The surface this binder covers combines a helical stretch rich in aromatic side chains, the face of a neighbouring sheet, and the loops around them. It belongs to a GCN5-related N-acetyltransferase from Bacillota, and the sequence shown may be just one domain of that protein. The binder is a 71-residue miniprotein that meets it with its first and third helices.

Target: MNLRDIKEGDAGQILELVKICGPYVAPYNVYAYWILENYYSSTCKVVEDLNRIIGYVSGMPSVDKGTLFIWQICVHNDYRGKGVATLLLDSLFKKAKEYMFEKIELSISESNYASQKLFKNYSEKNNLKIIEINRCVFGDITEIVYEISLT

Starting binder: EKRLLSREEIVYQLNKLFKLTIRRYSRNGGSSKEELEKEVGKILTFLRENASESEQKKLTSAFYSFFLGRN

Predicted starting complex, target first:
Amino acid sequence: MNLRDIKEGDAGQILELVKICGPYVAPYNVYAYWILENYYSSTCKVVEDLNRIIGYVSGMPSVDKGTLFIWQICVHNDYRGKGVATLLLDSLFKKAKEYMFEKIELSISESNYASQKLFKNYSEKNNLKIIEINRCVFGDITEIVYEISLT
Amino acid sequence: EKRLLSREEIVYQLNKLFKLTIRRYSRNGGSSKEELEKEVGKILTFLRENASESEQKKLTSAFYSFFLGRN
Repeated sequence: MNLRDIKEGDAGQILELVKICGPYVAPYNVYAYWILENYYSSTCKVVEDLNRIIGYVSGMPSVDKGTLFIWQICVHNDYRGKGVATLLLDSLFKKAKEYMFEKIELSISESNYASQKLFKNYSEKNNLKIIEINRCVFGDITEIVYEISLT
Repeated sequence: EKRLLSREEIVYQLNKLFKLTIRRYSRNGGSSKEELEKEVGKILTFLRENASESEQKKLTSAFYSFFLGRN
């Protein structure tokens, strides 16, 4: 397995991975992933195995000073339990600190217990403070907004 | 005389759009959905008028996917 930054040409494979990562990671138009590879490549990571993207995380700098937003993270079902999500987060958090971000913001569905546990456990293991700062409603779904301090 | 936006200027506008999209209901009593949609529309119009023609199409399609749920 090989961890790297997203690069030009990745958008199609990332979309195909996201399509099979439901229900909490919604696929968007391929040009959304083109935006990531073209404008946000330094804050988006993938894990490859046998020339296939099997894990992905996207981050986008916020206009809020010092804030990086995590938009999506997903790992192929056949690669669960192998530390792929931790590899993705380690790389992204290292890049966020390198770029002097002070905090990470993300939203997680209220019913997505696995993702909530992933970020809470990751934060605890790395001595990072995580707090709920808001809840947002999108149709029938409530998203919990978390802030993770990188100081 | 108009000039095309630099890549950095485009990224700044994209950051504003993503923040608005993510936070549309985050303000406690301060912004309606209609007000947020108006602000998104202003940014999209600015990008369409000032980005290259090749970028305009892709940016438009991406943001319709983010905001309106279109394919």

Nothing here is measured in a lab: every structure is a prediction, and every effect is judged from it by computation. Mutations always refer to the binder, and each step is compared with the working design, the best one found up to that point.

The first step is Ser26→Gln/Ala62→Phe/Phe66→Met, and computed binding goes down sharply. The variant cannot be placed on the target with confidence, so only the old contacts offer clues. Binder Ala62 sits against target Tyr31, Ala32 and Ile35, and Phe66 against target Tyr28 and Trp71, while Ser26 only grazes the surface. A phenyl ring may not fit where alanine's methyl does, although the three mutations cannot be separated.

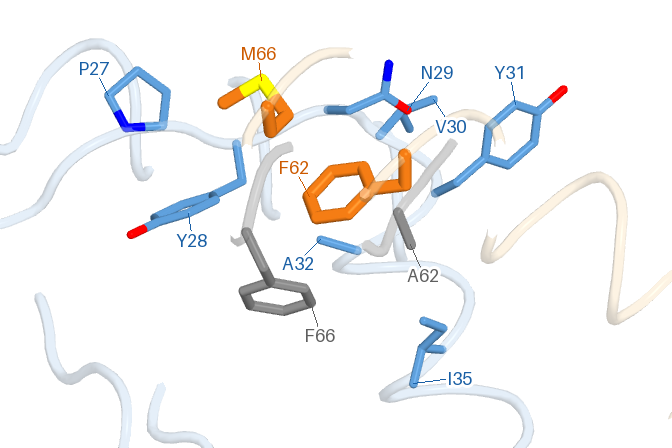
Ala62→Phe and Phe66→Met laid onto the earlier pose near target Tyr28, Tyr31, Ala32 and Ile35, with old side chains gray, new ones orange and target residues blue. Only one of the repeated predictions is pictured each time, with dashes for its possible hydrogen bonds; only those that persist from model to model count as bonds in the text.

Lys19→Ile/Arg24→Gln/Phe63→Arg is predicted to be very harmful and yields no reliable complex. Originally, binder Lys19 forms a salt bridge with target Asp64, Arg24 leans on target Phe138, and Phe63 brushes target Ile35. Isoleucine cannot form that bridge, and replacing Phe63 brings a charge near a hydrophobic patch. Either could contribute.

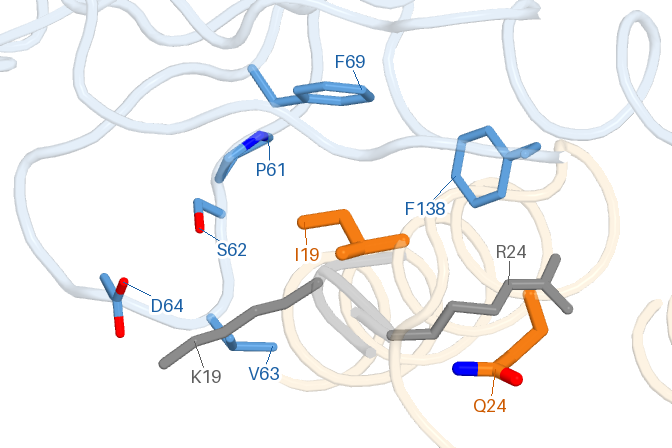
Lys19→Ile and Arg24→Gln with target Val63, Asp64 and Phe138.

With Arg7→His/Ser61→Gly/Phe66→Leu, predicted binding is greatly reduced, and the binder's placement is again uncertain. Binder Arg7 normally hydrogen-bonds to the backbone of target Asn38 and lies along target Tyr39, a reach that histidine may lack. In the third helix, glycine removes the side chain resting on target Tyr31 and tends to loosen a helix, while leucine offers target Tyr28 and Trp71 less surface than phenylalanine.

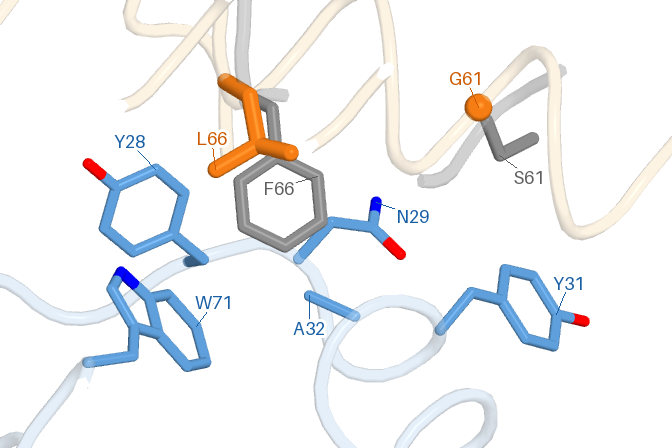
Phe66→Leu and Ser61→Gly laid onto the earlier pose beside target Tyr28, Tyr31 and Trp71.

Next comes Leu14→Lys/Tyr25→Arg, for which computed binding falls steeply and no dependable arrangement emerges. Binder Leu14 nestles against target Tyr39 and Tyr40, and Tyr25 touches target Val137. Both become positively charged. The likelier problem is lysine, since burying its charge in leucine's place would cost it contact with water.

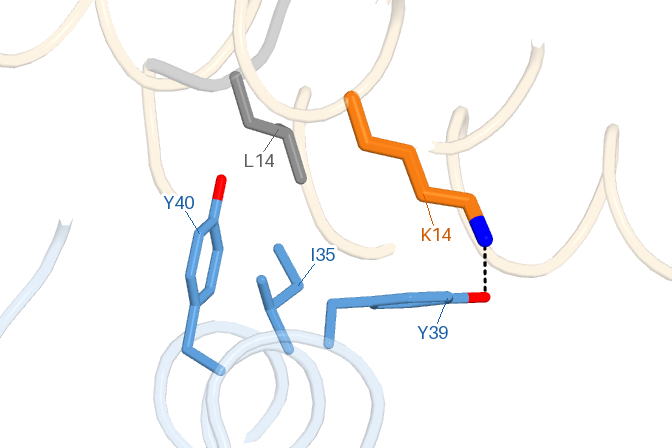
Leu14→Lys beside target Ile35, Tyr39 and Tyr40.

Phe66→Met/Gly69→Gln is predicted to be helpful, and it becomes the working design. Binder Met66 keeps the contacts with target Tyr28 and Trp71 and adds target Ala32, perhaps because a flexible chain follows the surface better than a rigid ring. Gln69 reaches target Tyr28, where glycine made no lasting contact, and should also favor a helix. Binder Ser61 gains a hydrogen bond to target Asn29. The pair shares the credit, but methionine alone now seems an unlikely explanation for the first step.

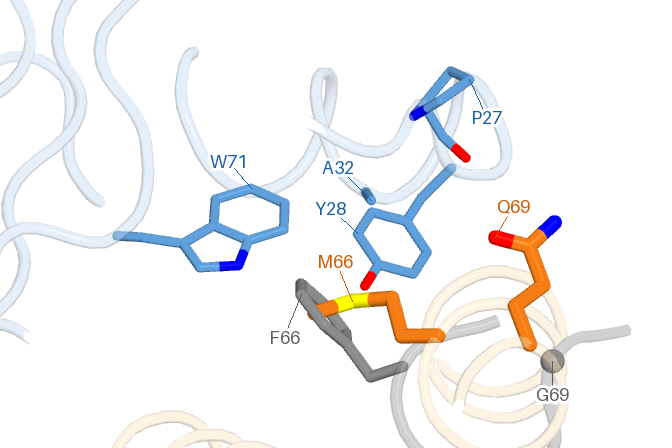
Phe66→Met and Gly69→Gln with target Pro27, Tyr28, Ala32 and Trp71.

For Ser26→Leu/Asn28→Pro, predicted binding is much reduced, with no trustworthy model of the complex. Binder Ser26 only skims target Asn134 and Cys136, and Asn28, in the loop after the first helix, has no regular partner on the target. Such sparse contacts do not explain the loss.

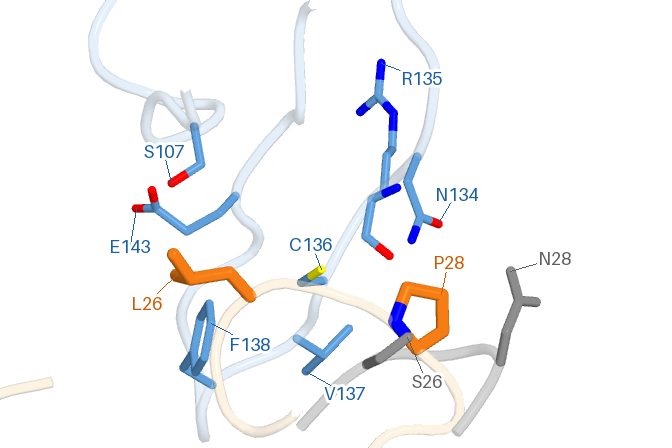
Ser26→Leu and Asn28→Pro laid onto the earlier pose near target Ser107, Asn134 and Cys136.

Asn28→Pro/Phe46→Leu/Glu55→Asp makes computed binding go up, and all three mutations are carried forward. Binder positions 28 and 46 stay off the target, so any effect they have probably works through the binder's own shape. In the third helix, the shorter Asp55 gives up glutamate's hydrogen bond to target Tyr39 and settles against target Trp34. Elsewhere, the backbone of binder Asn15 gains a hydrogen bond to target Tyr40, while Ser65 lets go of target Asn29. Proline at 28 is evidently acceptable in this company.

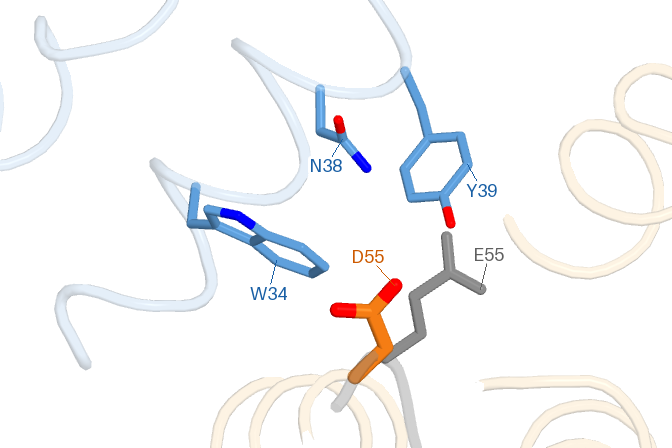
Glu55→Asp among target Trp34, Asn38 and Tyr39.

Lys19→Asp/Gly30→Ala leaves predicted binding essentially unchanged, so the working design stays as it is. Reversing the charge at binder position 19 removes the salt bridge to target Asp64, but aspartate forms hydrogen bonds with target Ser62 and the backbone of target Val63. One set of polar contacts seems to substitute for another, suggesting that the bridge is dispensable. Binder Ala30, like glycine before it, makes no steady contact.

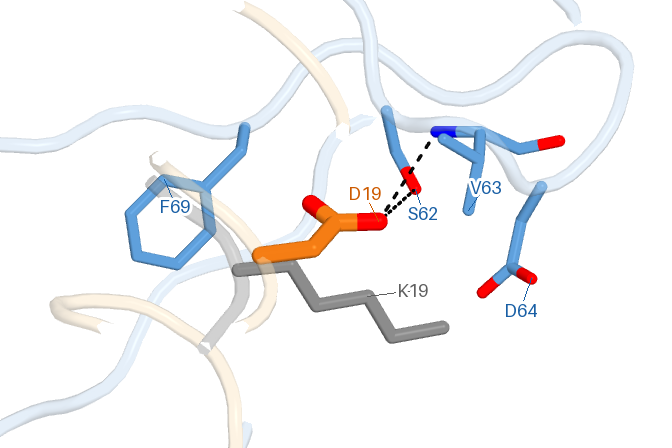
Lys19→Asp at target Ser62, Val63 and Asp64.

The combination Leu5→Phe/Tyr25→Pro/Arg27→Lys is predicted to be harmless, though it offers no gain and is not kept. Binder Tyr25, by now lying against target Glu105 and Val145, loses those contacts as proline. Lys27 gives up arginine's faint touch on target Asn134, and position 5 stays clear of the target. Binder Asp55 picks up a hydrogen bond to target Tyr39. At this stage, the tyrosine appears to contribute little that cannot be made up.

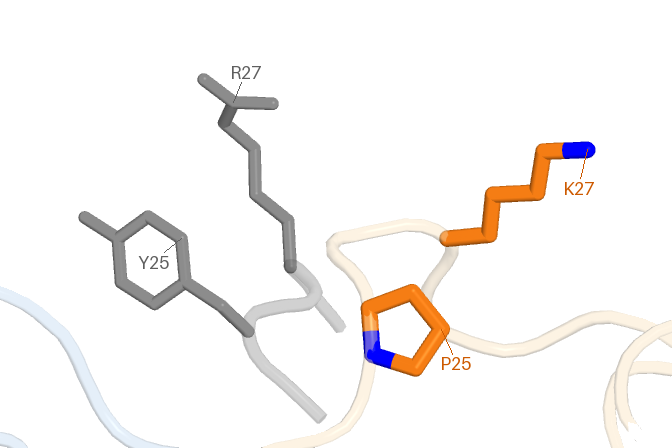
Tyr25→Pro and Arg27→Lys, with the old binder laid onto the new pose and no target residue near enough to draw.

With Lys19→Asp/Ser26→Leu/Thr45→Asp, predicted binding is improved, giving a new working design. Binder Leu26 keeps serine's backbone hydrogen bond to target Asn134 and adds side-chain contacts with target Phe69, Ser107 and Val145, a largely nonpolar patch of sheet that suits leucine. Asp19 again bonds to target Ser62 and Val63, and Asp45 is away from the interface. Leucine is the most plausible contributor, though it is not tested alone. Its earlier pairing with Pro28 fared badly and the two now coexist, so the rest of the sequence seems to matter.

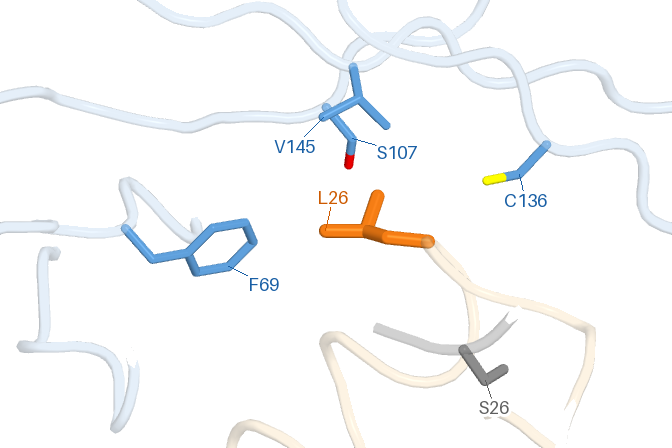
Ser26→Leu with target Phe69, Ser107, Cys136 and Val145, the old binder laid onto the new pose.

Computed binding goes down a long way with Arg7→Lys/Arg24→Asn. Yet binder Lys7 keeps arginine's contacts with target Asn38 and Tyr39, and position 24 has no steady partner before or after. Binder Ile22 loses target Tyr28, while small contacts appear elsewhere. These shifts hardly account for the drop, although asparagine's poor fit to helices could play a part.

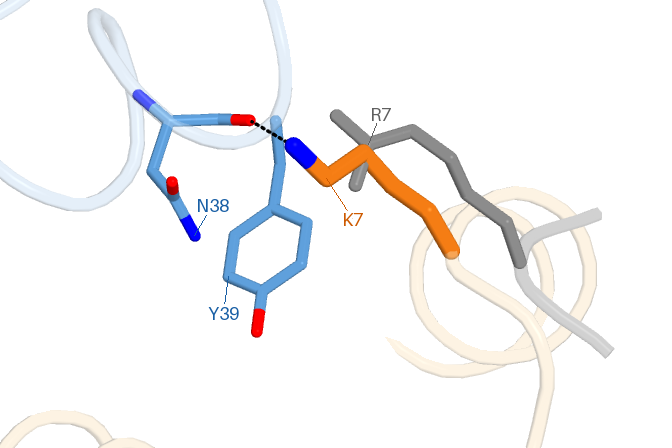
Arg7→Lys next to target Asn38 and Tyr39.

Phe18→Leu/Asp55→Ile/Lys58→Arg is predicted to be strongly harmful. Binder Phe18 spans target Ile35, Tyr40 and Met60. Leucine keeps Met60 and finds target Phe69 but loses the helical side of that site, suggesting that the ring's breadth is useful. Binder Ile55 only just reaches target Trp34, whereas Arg58 preserves lysine's contacts with target Tyr31 and Trp34. Binder Asp19 also ends up near the like-charged target Asp64, another possible cost.

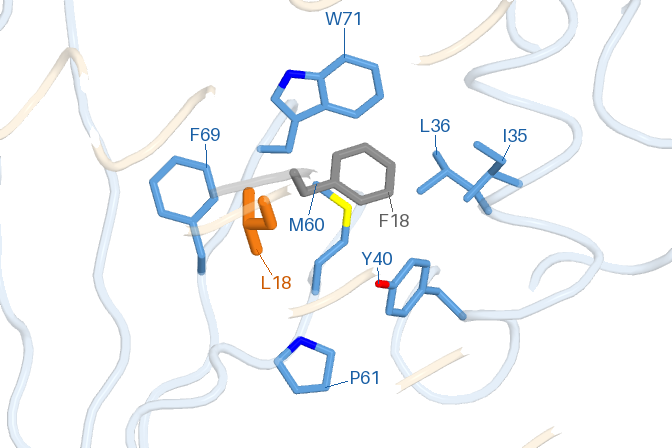
Phe18→Leu among target Ile35, Tyr40, Met60 and Phe69.

After Leu14→Phe/Tyr25→Trp/Arg27→Met, predicted binding is reduced by a wide margin. In the working design, binder Arg27 now forms salt bridges with target Asp64 and Glu105; neutral methionine loses them and touches target Ile133 instead. Binder Phe14 loses leucine's contact with target Tyr39, and Trp25 has only a glancing contact with the sheet where tyrosine rested on target Phe138 and Glu143. Because even proline was tolerated at 25 earlier, the other two mutations are the stronger suspects.

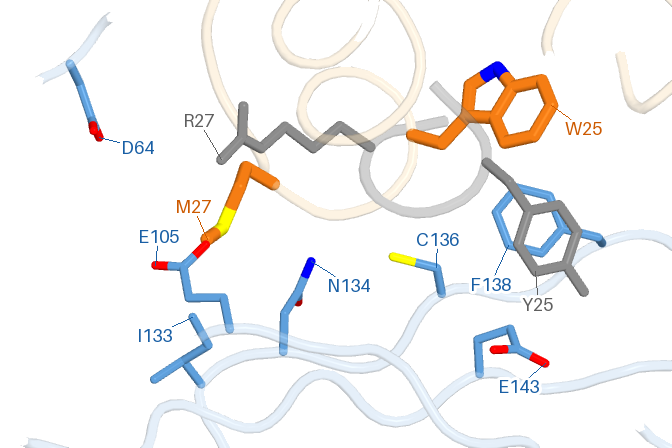
Tyr25→Trp and Arg27→Met with target Asp64, Glu105, Ile133, Phe138 and Glu143.

Arg7→Lys/Val11→Lys sends computed binding down, clearly though less severely. Binder Lys7 again retains the original contacts. Val11 sits against target Tyr39 and Tyr40, whereas lysine there leaves Tyr39 and touches target Tyr40 and Pro61. A compact nonpolar group probably suits these rings better, but the change at position 7 may share the blame.

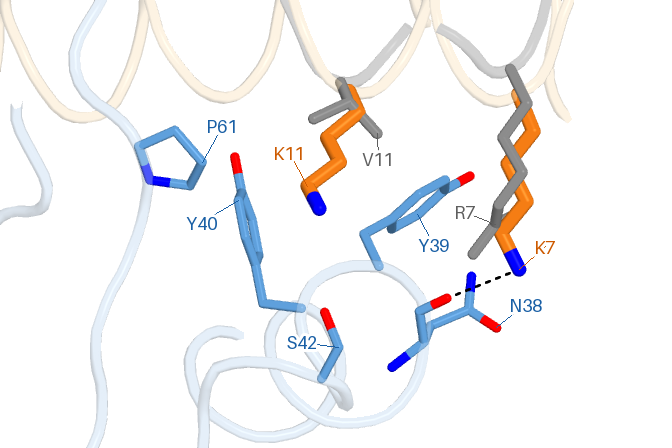
Val11→Lys and Arg7→Lys with target Asn38, Tyr39, Tyr40 and Pro61.

A large loss of predicted binding follows Asn15→Leu/Phe18→Ile/Arg23→Lys, and the complex can no longer be modelled reliably. Leucine cannot make the side-chain hydrogen bond from binder Asn15 to target Tyr40, and isoleucine removes the broad ring at 18. Binder Arg23 bonds to target Ser62, lies on target Phe69 and pairs with target Glu105. Lysine keeps the charge but lacks the flat guanidinium group that probably helps arginine do all this at once.

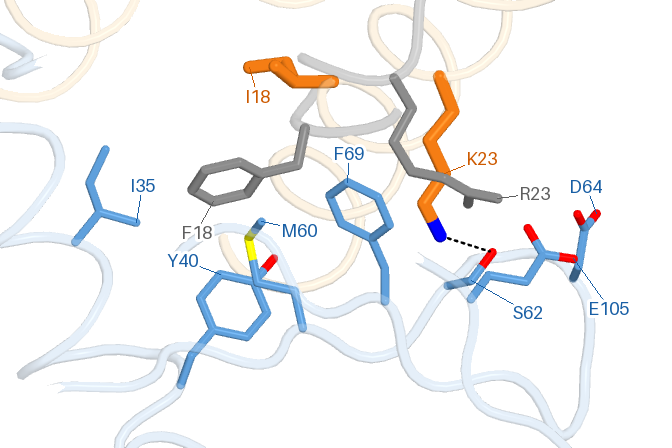
Arg23→Lys and Phe18→Ile with target Ile35, Tyr40, Met60, Ser62, Phe69 and Glu105.

The pair Arg7→Lys/Lys58→Leu is also predicted to be very harmful. Binder Lys58 stretches across target Tyr31 and Trp34, where its long chain and charged tip suit the aromatic faces, but leucine retains only Trp34. Binder Phe18, Ile22 and Asp55 lose contacts too. Lys7 looks intact once more, yet every variant carrying it does worse, so it cannot be assumed harmless.

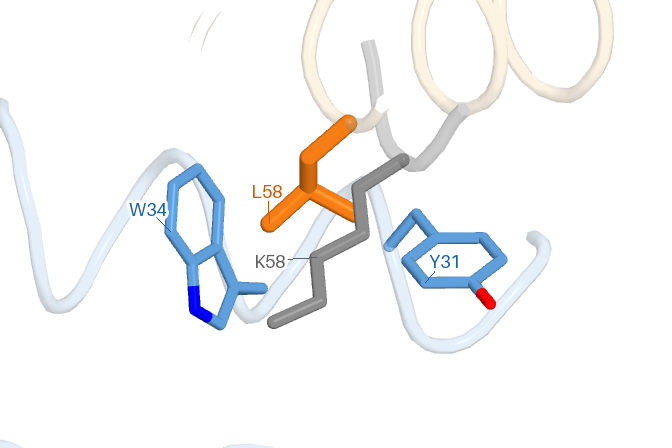
Lys58→Leu against target Tyr31 and Trp34.

Under Arg23→Tyr/Lys58→Leu/Ala62→Trp, computed binding goes down heavily, leaving no credible placement. Tyrosine cannot replace the salt bridge from binder Arg23 to target Glu105, and leucine again shortens position 58. Tryptophan puts a large ring where binder Ala62 sits close to target Tyr31, which may crowd the site as phenylalanine may have done in the first step.

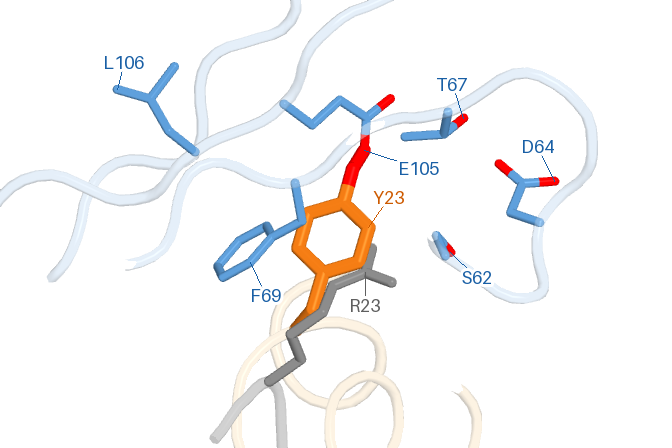
Arg23→Tyr near target Ser62, Asp64, Phe69 and Glu105.

The best design overall is therefore the one reached with Lys19→Asp/Ser26→Leu/Thr45→Asp, which also carries Phe66→Met/Gly69→Gln and Asn28→Pro/Phe46→Leu/Glu55→Asp. Its predicted binding is greatly improved over the start, and its interface is modelled with confidence.

Final binder: EKRLLSREEIVYQLNKLFDLTIRRYLRPGGSSKEELEKEVGKILDLLRENASESDQKKLTSAFYSMFLQRN

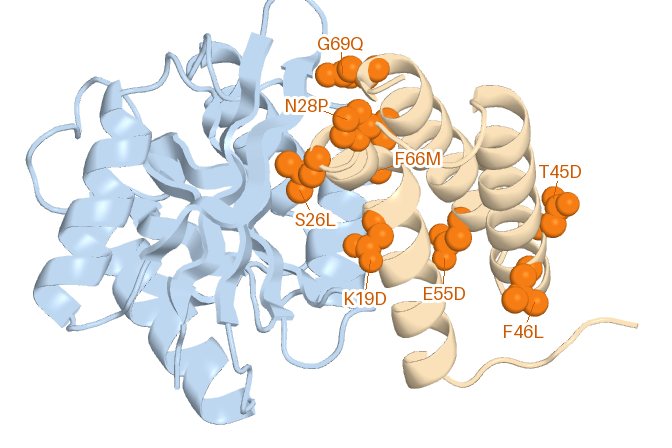
The whole final complex, with the target pale blue, the binder pale orange and side chains that differ from the start as orange spheres.

Since mutations always come in groups, the preferences at single positions are inferences. Along the binder's first helix, the predictions favor nonpolar Val11 and Leu14 and aromatic Phe18 over the patch formed by target Ile35, Tyr39, Tyr40 and Met60, with Arg7 and Asn15 supplying hydrogen bonds beside them. Farther along, they favor Arg23 and Arg27 facing the target's acidic Glu105 and Asp64, and a hydrophobic Leu26 on target Phe69 and Val145. Binder position 19 accepts either charge when it finds polar partners in the nearby target loop.

On the third helix, the predictions favor a short Asp55 at target Trp34, a long Lys58 across target Tyr31 and Trp34, a small residue at 62, and flexible Met66 with Gln69 around target Tyr28. They argue against lysine at binder positions 11 and 14, a smaller side chain at 18, a bulky ring at 62, and replacing the arginines at 7 and 23, even with lysine.